User: The target is an acyl-CoA thioesterase from Paenibacillus: MSNETIKYNVSIAPRFEDMDAYGIIHHSRYLIYAEEAKLAFMKDPKFFATDVAAAYDKFLVTEVNIKYIRSVKYFANTLLDIELQFSIENEVKIRFDFAIYQNKSVACRGYSIHVVTDHDNRLRLELPVSLKNRYQELISQGERS

The starting design is a 63-residue minibinder: GPEVLLELIREIAAEYASVVAEYEAVPPGSERAQDLAELIAFDQRLLPRMRRDYRRQKRAAAQ

The two are predicted to dock like this:
Amino acid sequence: MSNETIKYNVSIAPRFEDMDAYGIIHHSRYLIYAEEAKLAFMKDPKFFATDVAAAYDKFLVTEVNIKYIRSVKYFANTLLDIELQFSIENEVKIRFDFAIYQNKSVACRGYSIHVVTDHDNRLRLELPVSLKNRYQELISQGERS
Amino acid sequence: GPEVLLELIREIAAEYASVVAEYEAVPPGSERAQDLAELIAFDQRLLPRMRRDYRRQKRAAAQ
């Protein structure tokens, strides 16, 4: 199904060193926050078993797109809310769509495409069966709600 | 230089105007209004500082 995704939300605290002299977070840090959200999702046992999570370490990013919408400002207690959507595009590719918010105002939107490699950094012909099965299980649960 | 700072000021001022417009459109005292007020307060402190820095850089460049 072309519009089926698994949704995940996480809050990430920006670090003091991420800001410039004006207290504005460097744009390059947004991709790092998105990656932290992807790792939190992949390591969340509510979604994936440990062996499925470990497979993510062998994925290579092949495409990244990001649109910067609004500057992020550093407050001492600031939390950024990240909306993440995970999908399997085909037999070999996974996709994350992400949006980062400060105080419920969107700061950026983007996506990344990943492919799995083996230990020799060769592309695998298909995603791990355990990942595909878990994805289908989670999609079926969301469709019943 | 001062041209780079001027462009950043314009960007932040546009963001500020957008947040103020939304703040005026939502119910006063709402949770959304509180979220927006925090962003507004930050920009209200930031923009005068950036403008002072710009004027200083312009004066130094015109020396």
């Amino acid at each position: 199904m072309s519009n089926e995704t698994i949704k995940y939300n996480v809050s990430i605290a920006p670090r003091f060193e991420d800001m410039d002299a004006y207290g504005i977070i460097h744009h390059s840090r947004y991709l790092i926050y998105a990656e932290e959200a992807k790792l939190a999702f992949m390591k969340d046992p509510k979604f994936f078993a440990t062996d499925v999570a470990a497979a993510y370490d062998k994925f290579l990013v092949t495409e990244v797109n990001i649109k910067y919408i609004r500057s992020v400002k550093y407050f001492a207690n600031t939390l950024l809310d990240i909306e993440l959507q995970f999908s399997i595009e085909n037999e070999v590719k996974i996709r994350f769509d992400f949006a980062i918010y400060q105080n419920k105002s969107v700061a950026c939107r983007g996506y990344s495409i990943h492919v799995v490699t083996d230990h020799d950094n060769r592309l695998r012909l298909e995603l791990p069966v355990s990942l595909k099965n878990r994805y289908q299980e989670l999609i079926s649960q969301g469709e019943r709600s | 230089g001062p041209e780079v700072l001027l462009e950043l000021i314009r960007e932040i001022a546009a963001e500020y105007a957008s947040v103020v417009a939304e703040y005026e459109a939502v119910p006063p005292g709402s949770e959304r209004a509180q979220d927006l007020a925090e962003l507004i307060a930050f920009d209200q402190r930031l923009l005068p500082r950036m403008r002072r820095d710009y004027r200083r850089q312009k004066r130094a460049a015109a020396q």

How does it sit on the target?

Expert: Two helices lie across a site made mostly of loops. On helix 1, L5 rests against target Y22, I12 meets target I24, and E15 engages target R70, S71 and K73. Helix 2 runs from target N103 and K104, past F75 and K73, back to Y22. All structures and binding effects here are computed, not measured, and may be mistaken.

User: What do L5Y, E15Y and E38G do in the first round?

Expert: The variant ranks far lower, so the start remains the parent, the design that further substitutions build on. No reliable pose emerges. Tyrosine cannot reproduce E15's salt bridge to target K73, and glycine removes the side chain that hydrogen-bonds to target N103, though neither can be blamed individually.

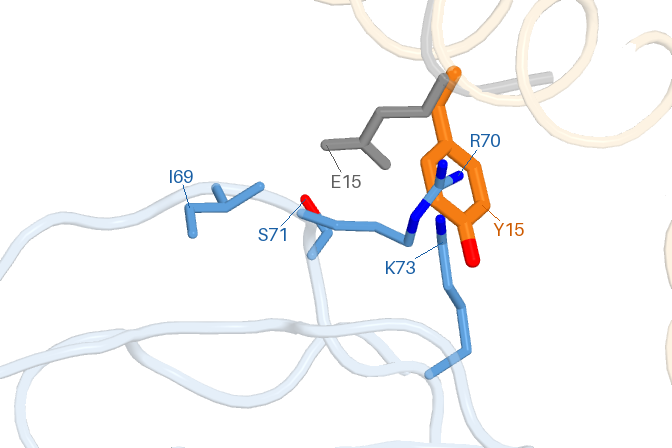
E15Y is overlaid on the parent's pose near target R70, S71 and K73, with the old side chain gray, the new one orange and target residues blue. In every panel, a dashed line is a polar contact in that particular model; only those that persist from model to model count as bonds in the text.

User: What about E15T, D35H and E38R?

Expert: Predicted binding is greatly reduced, and the parent stays. The variant's placement is uncertain, but the substitutions strip acids from a face that meets target K73 and K104. Losing that charge complementarity is a plausible cause.

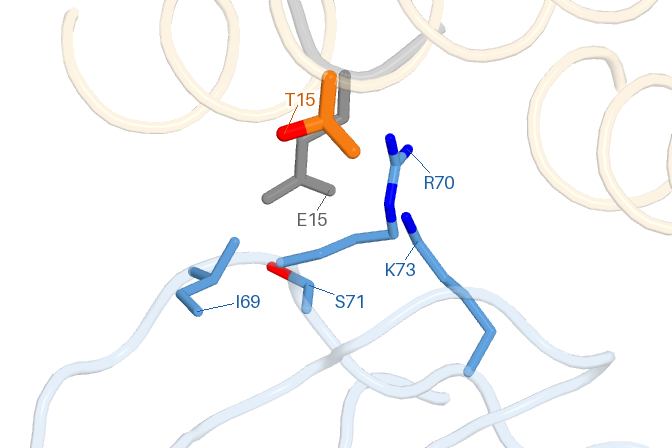
E15T is overlaid on the parent's pose beside target R70, S71 and K73.

User: How do R32Y, L39Q and R49Q fare?

Expert: They come out behind in the prediction and are dropped. In the parent, R32 and R49 hydrogen-bond to the target backbone at N103 and A21, while L39 nestles against target F75, Q102 and N103. Polar glutamine may suit that spot poorly, but there is no dependable pose to check.

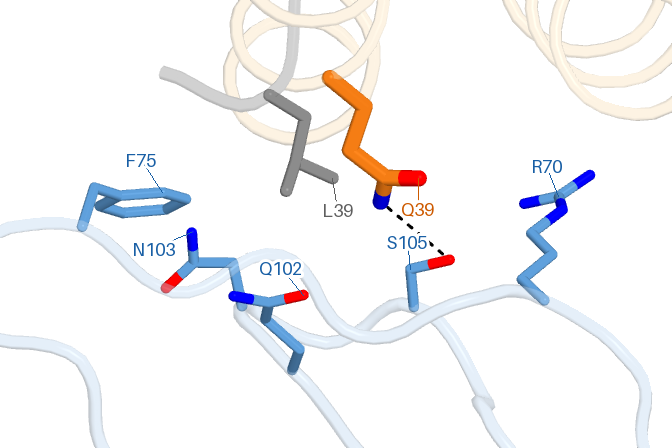
L39Q is shown with target F75, Q102 and N103.

User: And R32E, L39K and R49A at the same positions?

Expert: This set ranks far lower and is discarded, with no clear binding mode. Neither glutamate nor alanine can donate the arginines' side-chain hydrogen bonds, and lysine puts a charge where leucine meets target F75. Any of these could contribute.

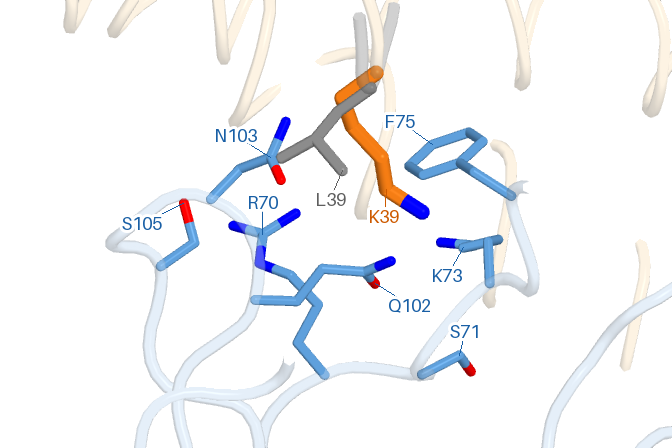
L39K is superimposed on the parent's pose near target K73, F75 and N103.

User: What does L46A do alone?

Expert: It is predicted to strengthen binding, and the variant becomes the parent. L46 lies against target Y22 and I24, whereas alanine only grazes Y22. Binder F42 now reaches target I24, so trimming the leucine may let its neighbor settle more comfortably.

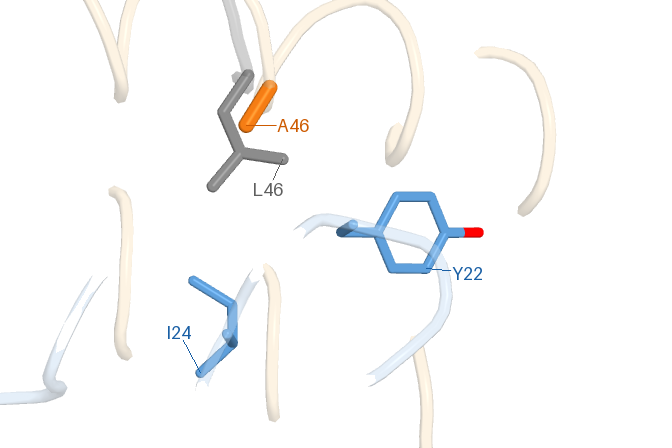
L46A is shown beside target Y22 and I24.

User: What happens with I12F, L39Y and D43Q?

Expert: They fall far behind in the prediction and are not kept. The binder cannot be placed reliably. Aromatic rings may crowd the spots where I12 meets target I24 and L39 meets target F75, and glutamine lacks the charge for D43's salt bridge to target K73.

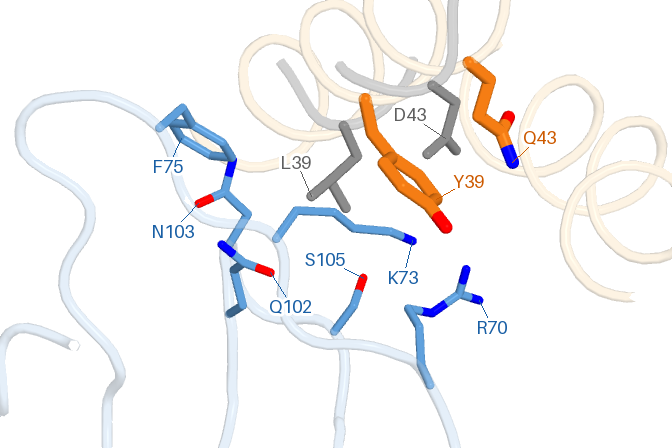
L39Y and D43Q are overlaid on the parent's pose near target K73, F75 and N103.

User: How about L8R?

Expert: Predicted binding is essentially unchanged, so the parent keeps L8. Leucine only brushes target D20 and Y22, while arginine forms a salt bridge with D20. Binder R32 meanwhile loses its packing against target K104, which may offset the gain.

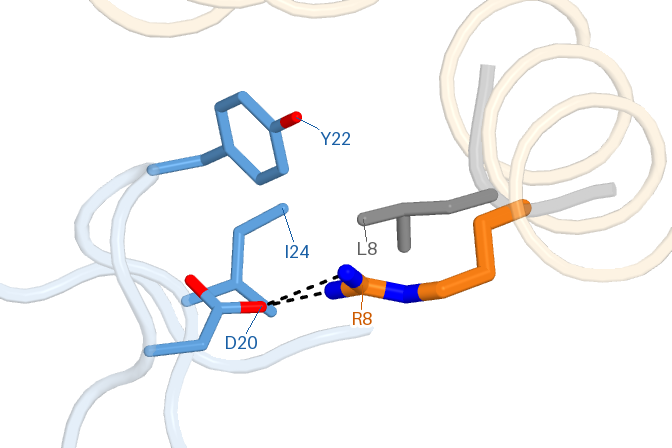
L8R is shown with target D20, Y22 and I24.

User: What comes of E31K, L39R and A46I?

Expert: The combination ranks far lower, leaving the parent in place. Without a trustworthy pose, the causes are inferences: E31K puts a positive charge near target K104, L39R gives up a hydrophobic side chain, and isoleucine restores bulk where trimming helps.

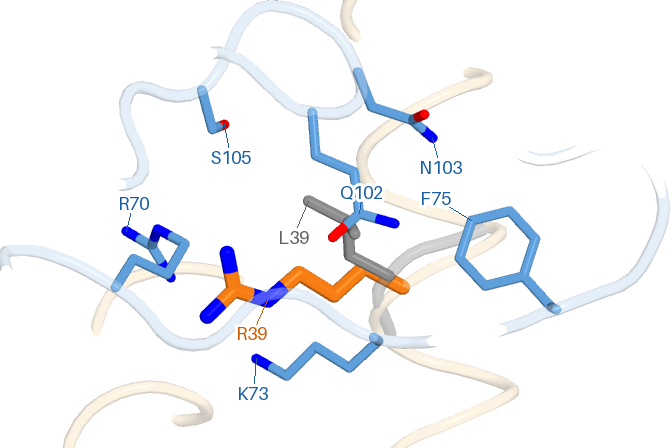
L39R is superimposed on the parent's pose by target K73, F75 and N103.

User: And L5K, L39N and A46G?

Expert: These are predicted to weaken binding sharply and are set aside. The new contacts are unresolved. Polar residues replace the leucines that meet target Y22 and F75, and glycine may loosen helix 2, since it favors helices much less than alanine does.

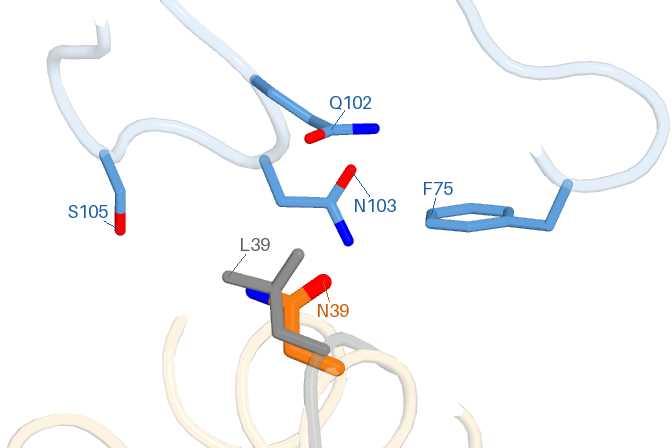
L39N is overlaid on the parent's pose near target F75, Q102 and N103.

User: What does D43E do?

Expert: It ranks far lower, so D43 stays. Aspartate forms a salt bridge with target K73, and although glutamate keeps the charge, the variant has no convincing pose. The only difference is one methylene group, which suggests that side-chain length matters greatly here.

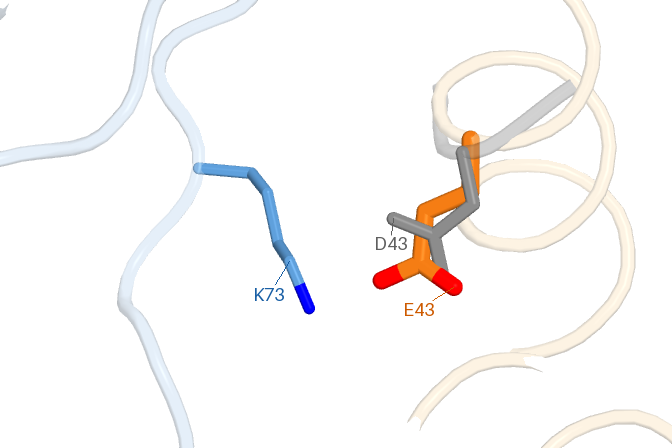
D43E is overlaid on the parent's pose beside target K73.

User: And D35E?

Expert: Predicted binding is reduced, and the parent stands. Glutamate retains the backbone hydrogen bond to target N103 and the salt bridge with target K104, but its packing shifts from N103 to K104. Binder L8 also gains contact with target Y22. Looser contact with N103 might matter, though these changes do not clearly explain the drop.

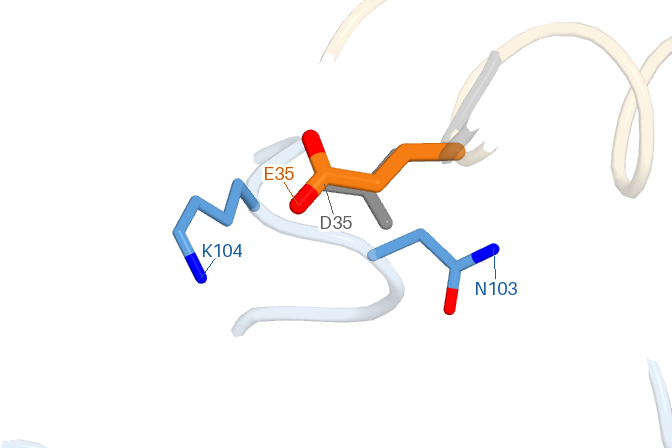
D35E is shown with target N103 and K104.

User: How do L5A, E11M and F42Y fare?

Expert: They come out far behind in the prediction and are dropped, with no settled pose. Alanine offers target Y22 less surface, and methionine gives up E11's hydrogen bond to target S71. Tyrosine's hydroxyl may also crowd the space F42 occupies among target G23, I24, K73 and F75.

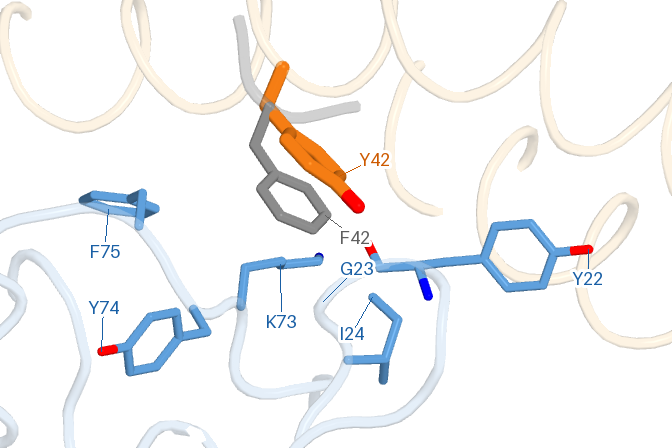
F42Y is superimposed on the parent's pose among target G23, I24, K73 and F75.

User: What about R32Q, L39F and D43A?

Expert: The variant ranks far lower and is not carried forward. Its geometry is uncertain, but alanine cannot pair with target K73, glutamine shortens R32's reach toward target N103 and S105, and phenylalanine may be too bulky for L39's place.

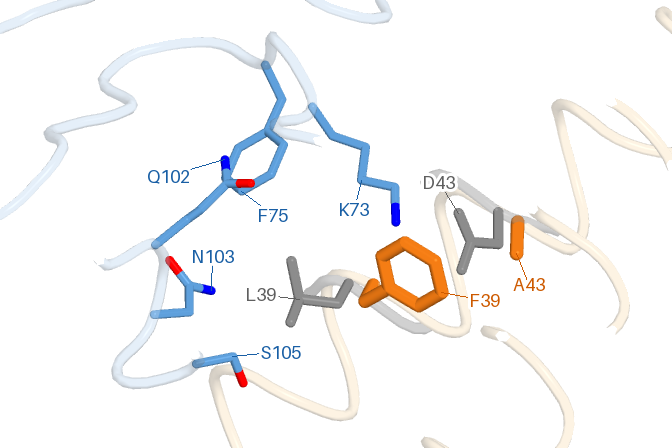
L39F and D43A are overlaid on the parent's pose near target K73, F75 and N103.

User: What is the effect of E11F, D35Q and E38Q?

Expert: Predicted binding is greatly reduced, so the parent remains. No pose is reliable enough to interpret. Phenylalanine cannot make E11's hydrogen bond to target S71, and D35Q removes the charge that pairs with target K104, but the substitutions' effects cannot be separated.

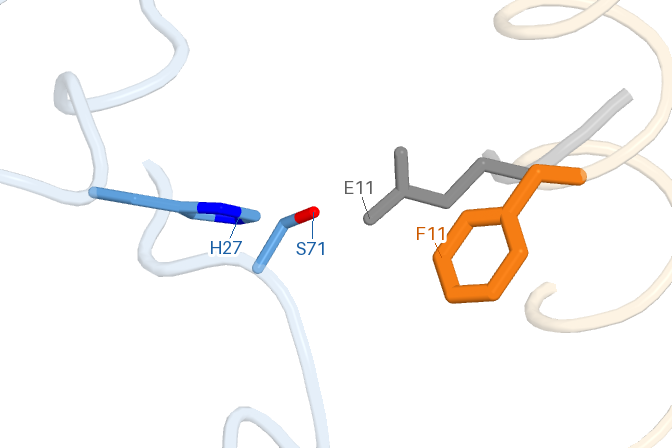
E11F is overlaid on the parent's pose near target H27 and S71.

User: And V19D, D35E and E38Q?

Expert: This variant ranks higher and becomes the parent, retaining L46A. V19 hardly reaches target R70, whereas aspartate forms a salt bridge with it. E35 keeps its polar contacts and lies against both target N103 and K104. Q38 preserves E38's contacts with target F75 and N103, while binder R32 loses its packing on target K104. Since D35E alone ranks lower, the R70 pairing is a plausible source of the gain, though no variant isolates it.

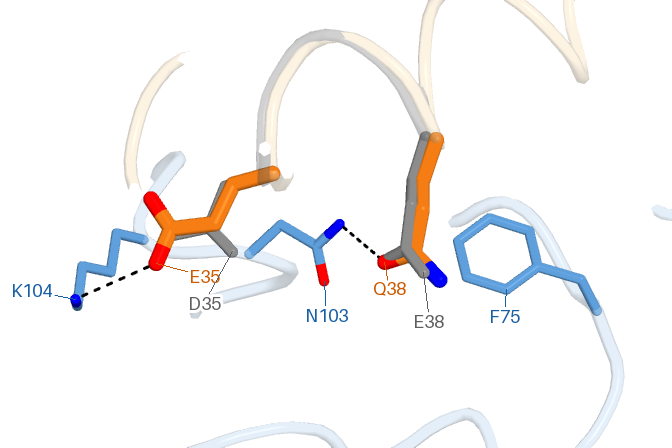
D35E and E38Q are shown with target F75, N103 and K104.

User: What happens with L8R, S18E and F42V?

Expert: Predicted binding is improved, and all three pass into the new parent. R8 forms a salt bridge with target D20, and E18 forms one with target R70, where serine has no consistent contact in the previous parent. Valine keeps F42's contact with target K73 and F75 but gives up G23 and I24. Binder L39 gains contact with target K73, and binder R32 loses its hydrogen bond to target S105. The added charge pairs may outweigh the losses, although L8R alone is neutral on an earlier parent.

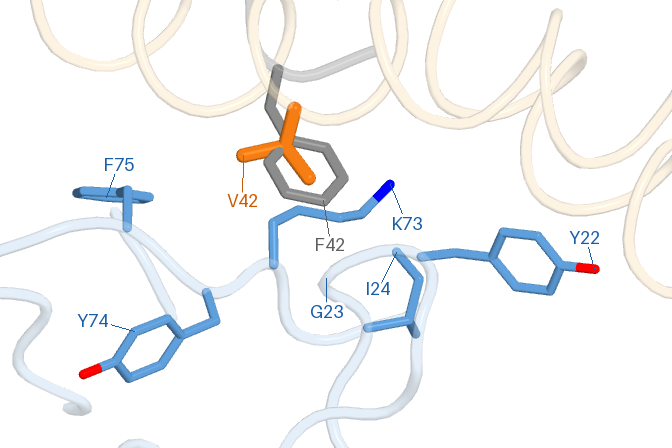
F42V is shown among target G23, I24, K73 and F75.

User: How about E18D, E31A and E35R?

Expert: They rank far lower and are discarded, with the binder's position unresolved. Arginine puts a positive charge where E35 pairs with target K104, which probably causes repulsion. The shorter D18 may also struggle to reach target R70, while E31 has only a glancing contact with target K104 to lose.

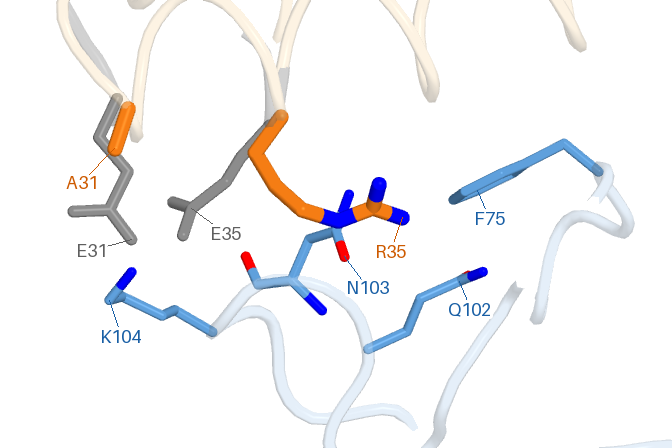
E35R and E31A are overlaid on the parent's pose near target N103 and K104.

User: Which design is best overall?

Expert: The current parent, which carries L8R, S18E, V19D, D35E, E38Q, F42V and L46A. It ranks far higher than the start, and its interface is predicted with confidence.

Its sequence is: GPEVLLERIREIAAEYAEDVAEYEAVPPGSERAQELAQLIAVDQRALPRMRRDYRRQKRAAAQ

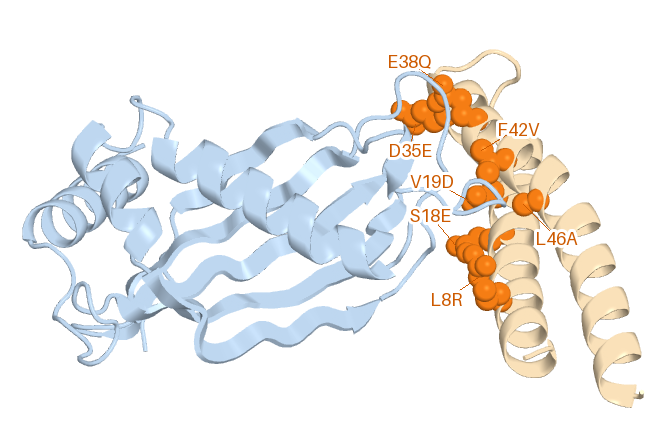
The final complex shows the target in pale blue and the binder in pale orange, with side chains that differ from the start as orange spheres.

User: What does this target want from a binder?

Expert: The predictions favor acids facing the target's basic residues: binder E18 and D19 at target R70, binder E15 and D43 at target K73, and binder E35 at target K104. Binder R8 supplies the opposite pairing with target D20. Length appears to matter as well as charge, most clearly for aspartate at position 43.

They also favor modest nonpolar side chains in the middle: I12 against target I24, V42 against target K73 and F75, L39 against target K73, Q102 and N103, and a small alanine at 46. At one end, binder L5, R49, M50 and D53 surround target Y22. At the other, binder R32 and Q38 hydrogen-bond to target N103.

The predictions argue against lengthening D43, removing or reversing the acids that pair with the target's lysines, and replacing L39. Every variant lacking that leucine ranks lower, but each carries other substitutions too, so of these warnings only D43E rests on a single change.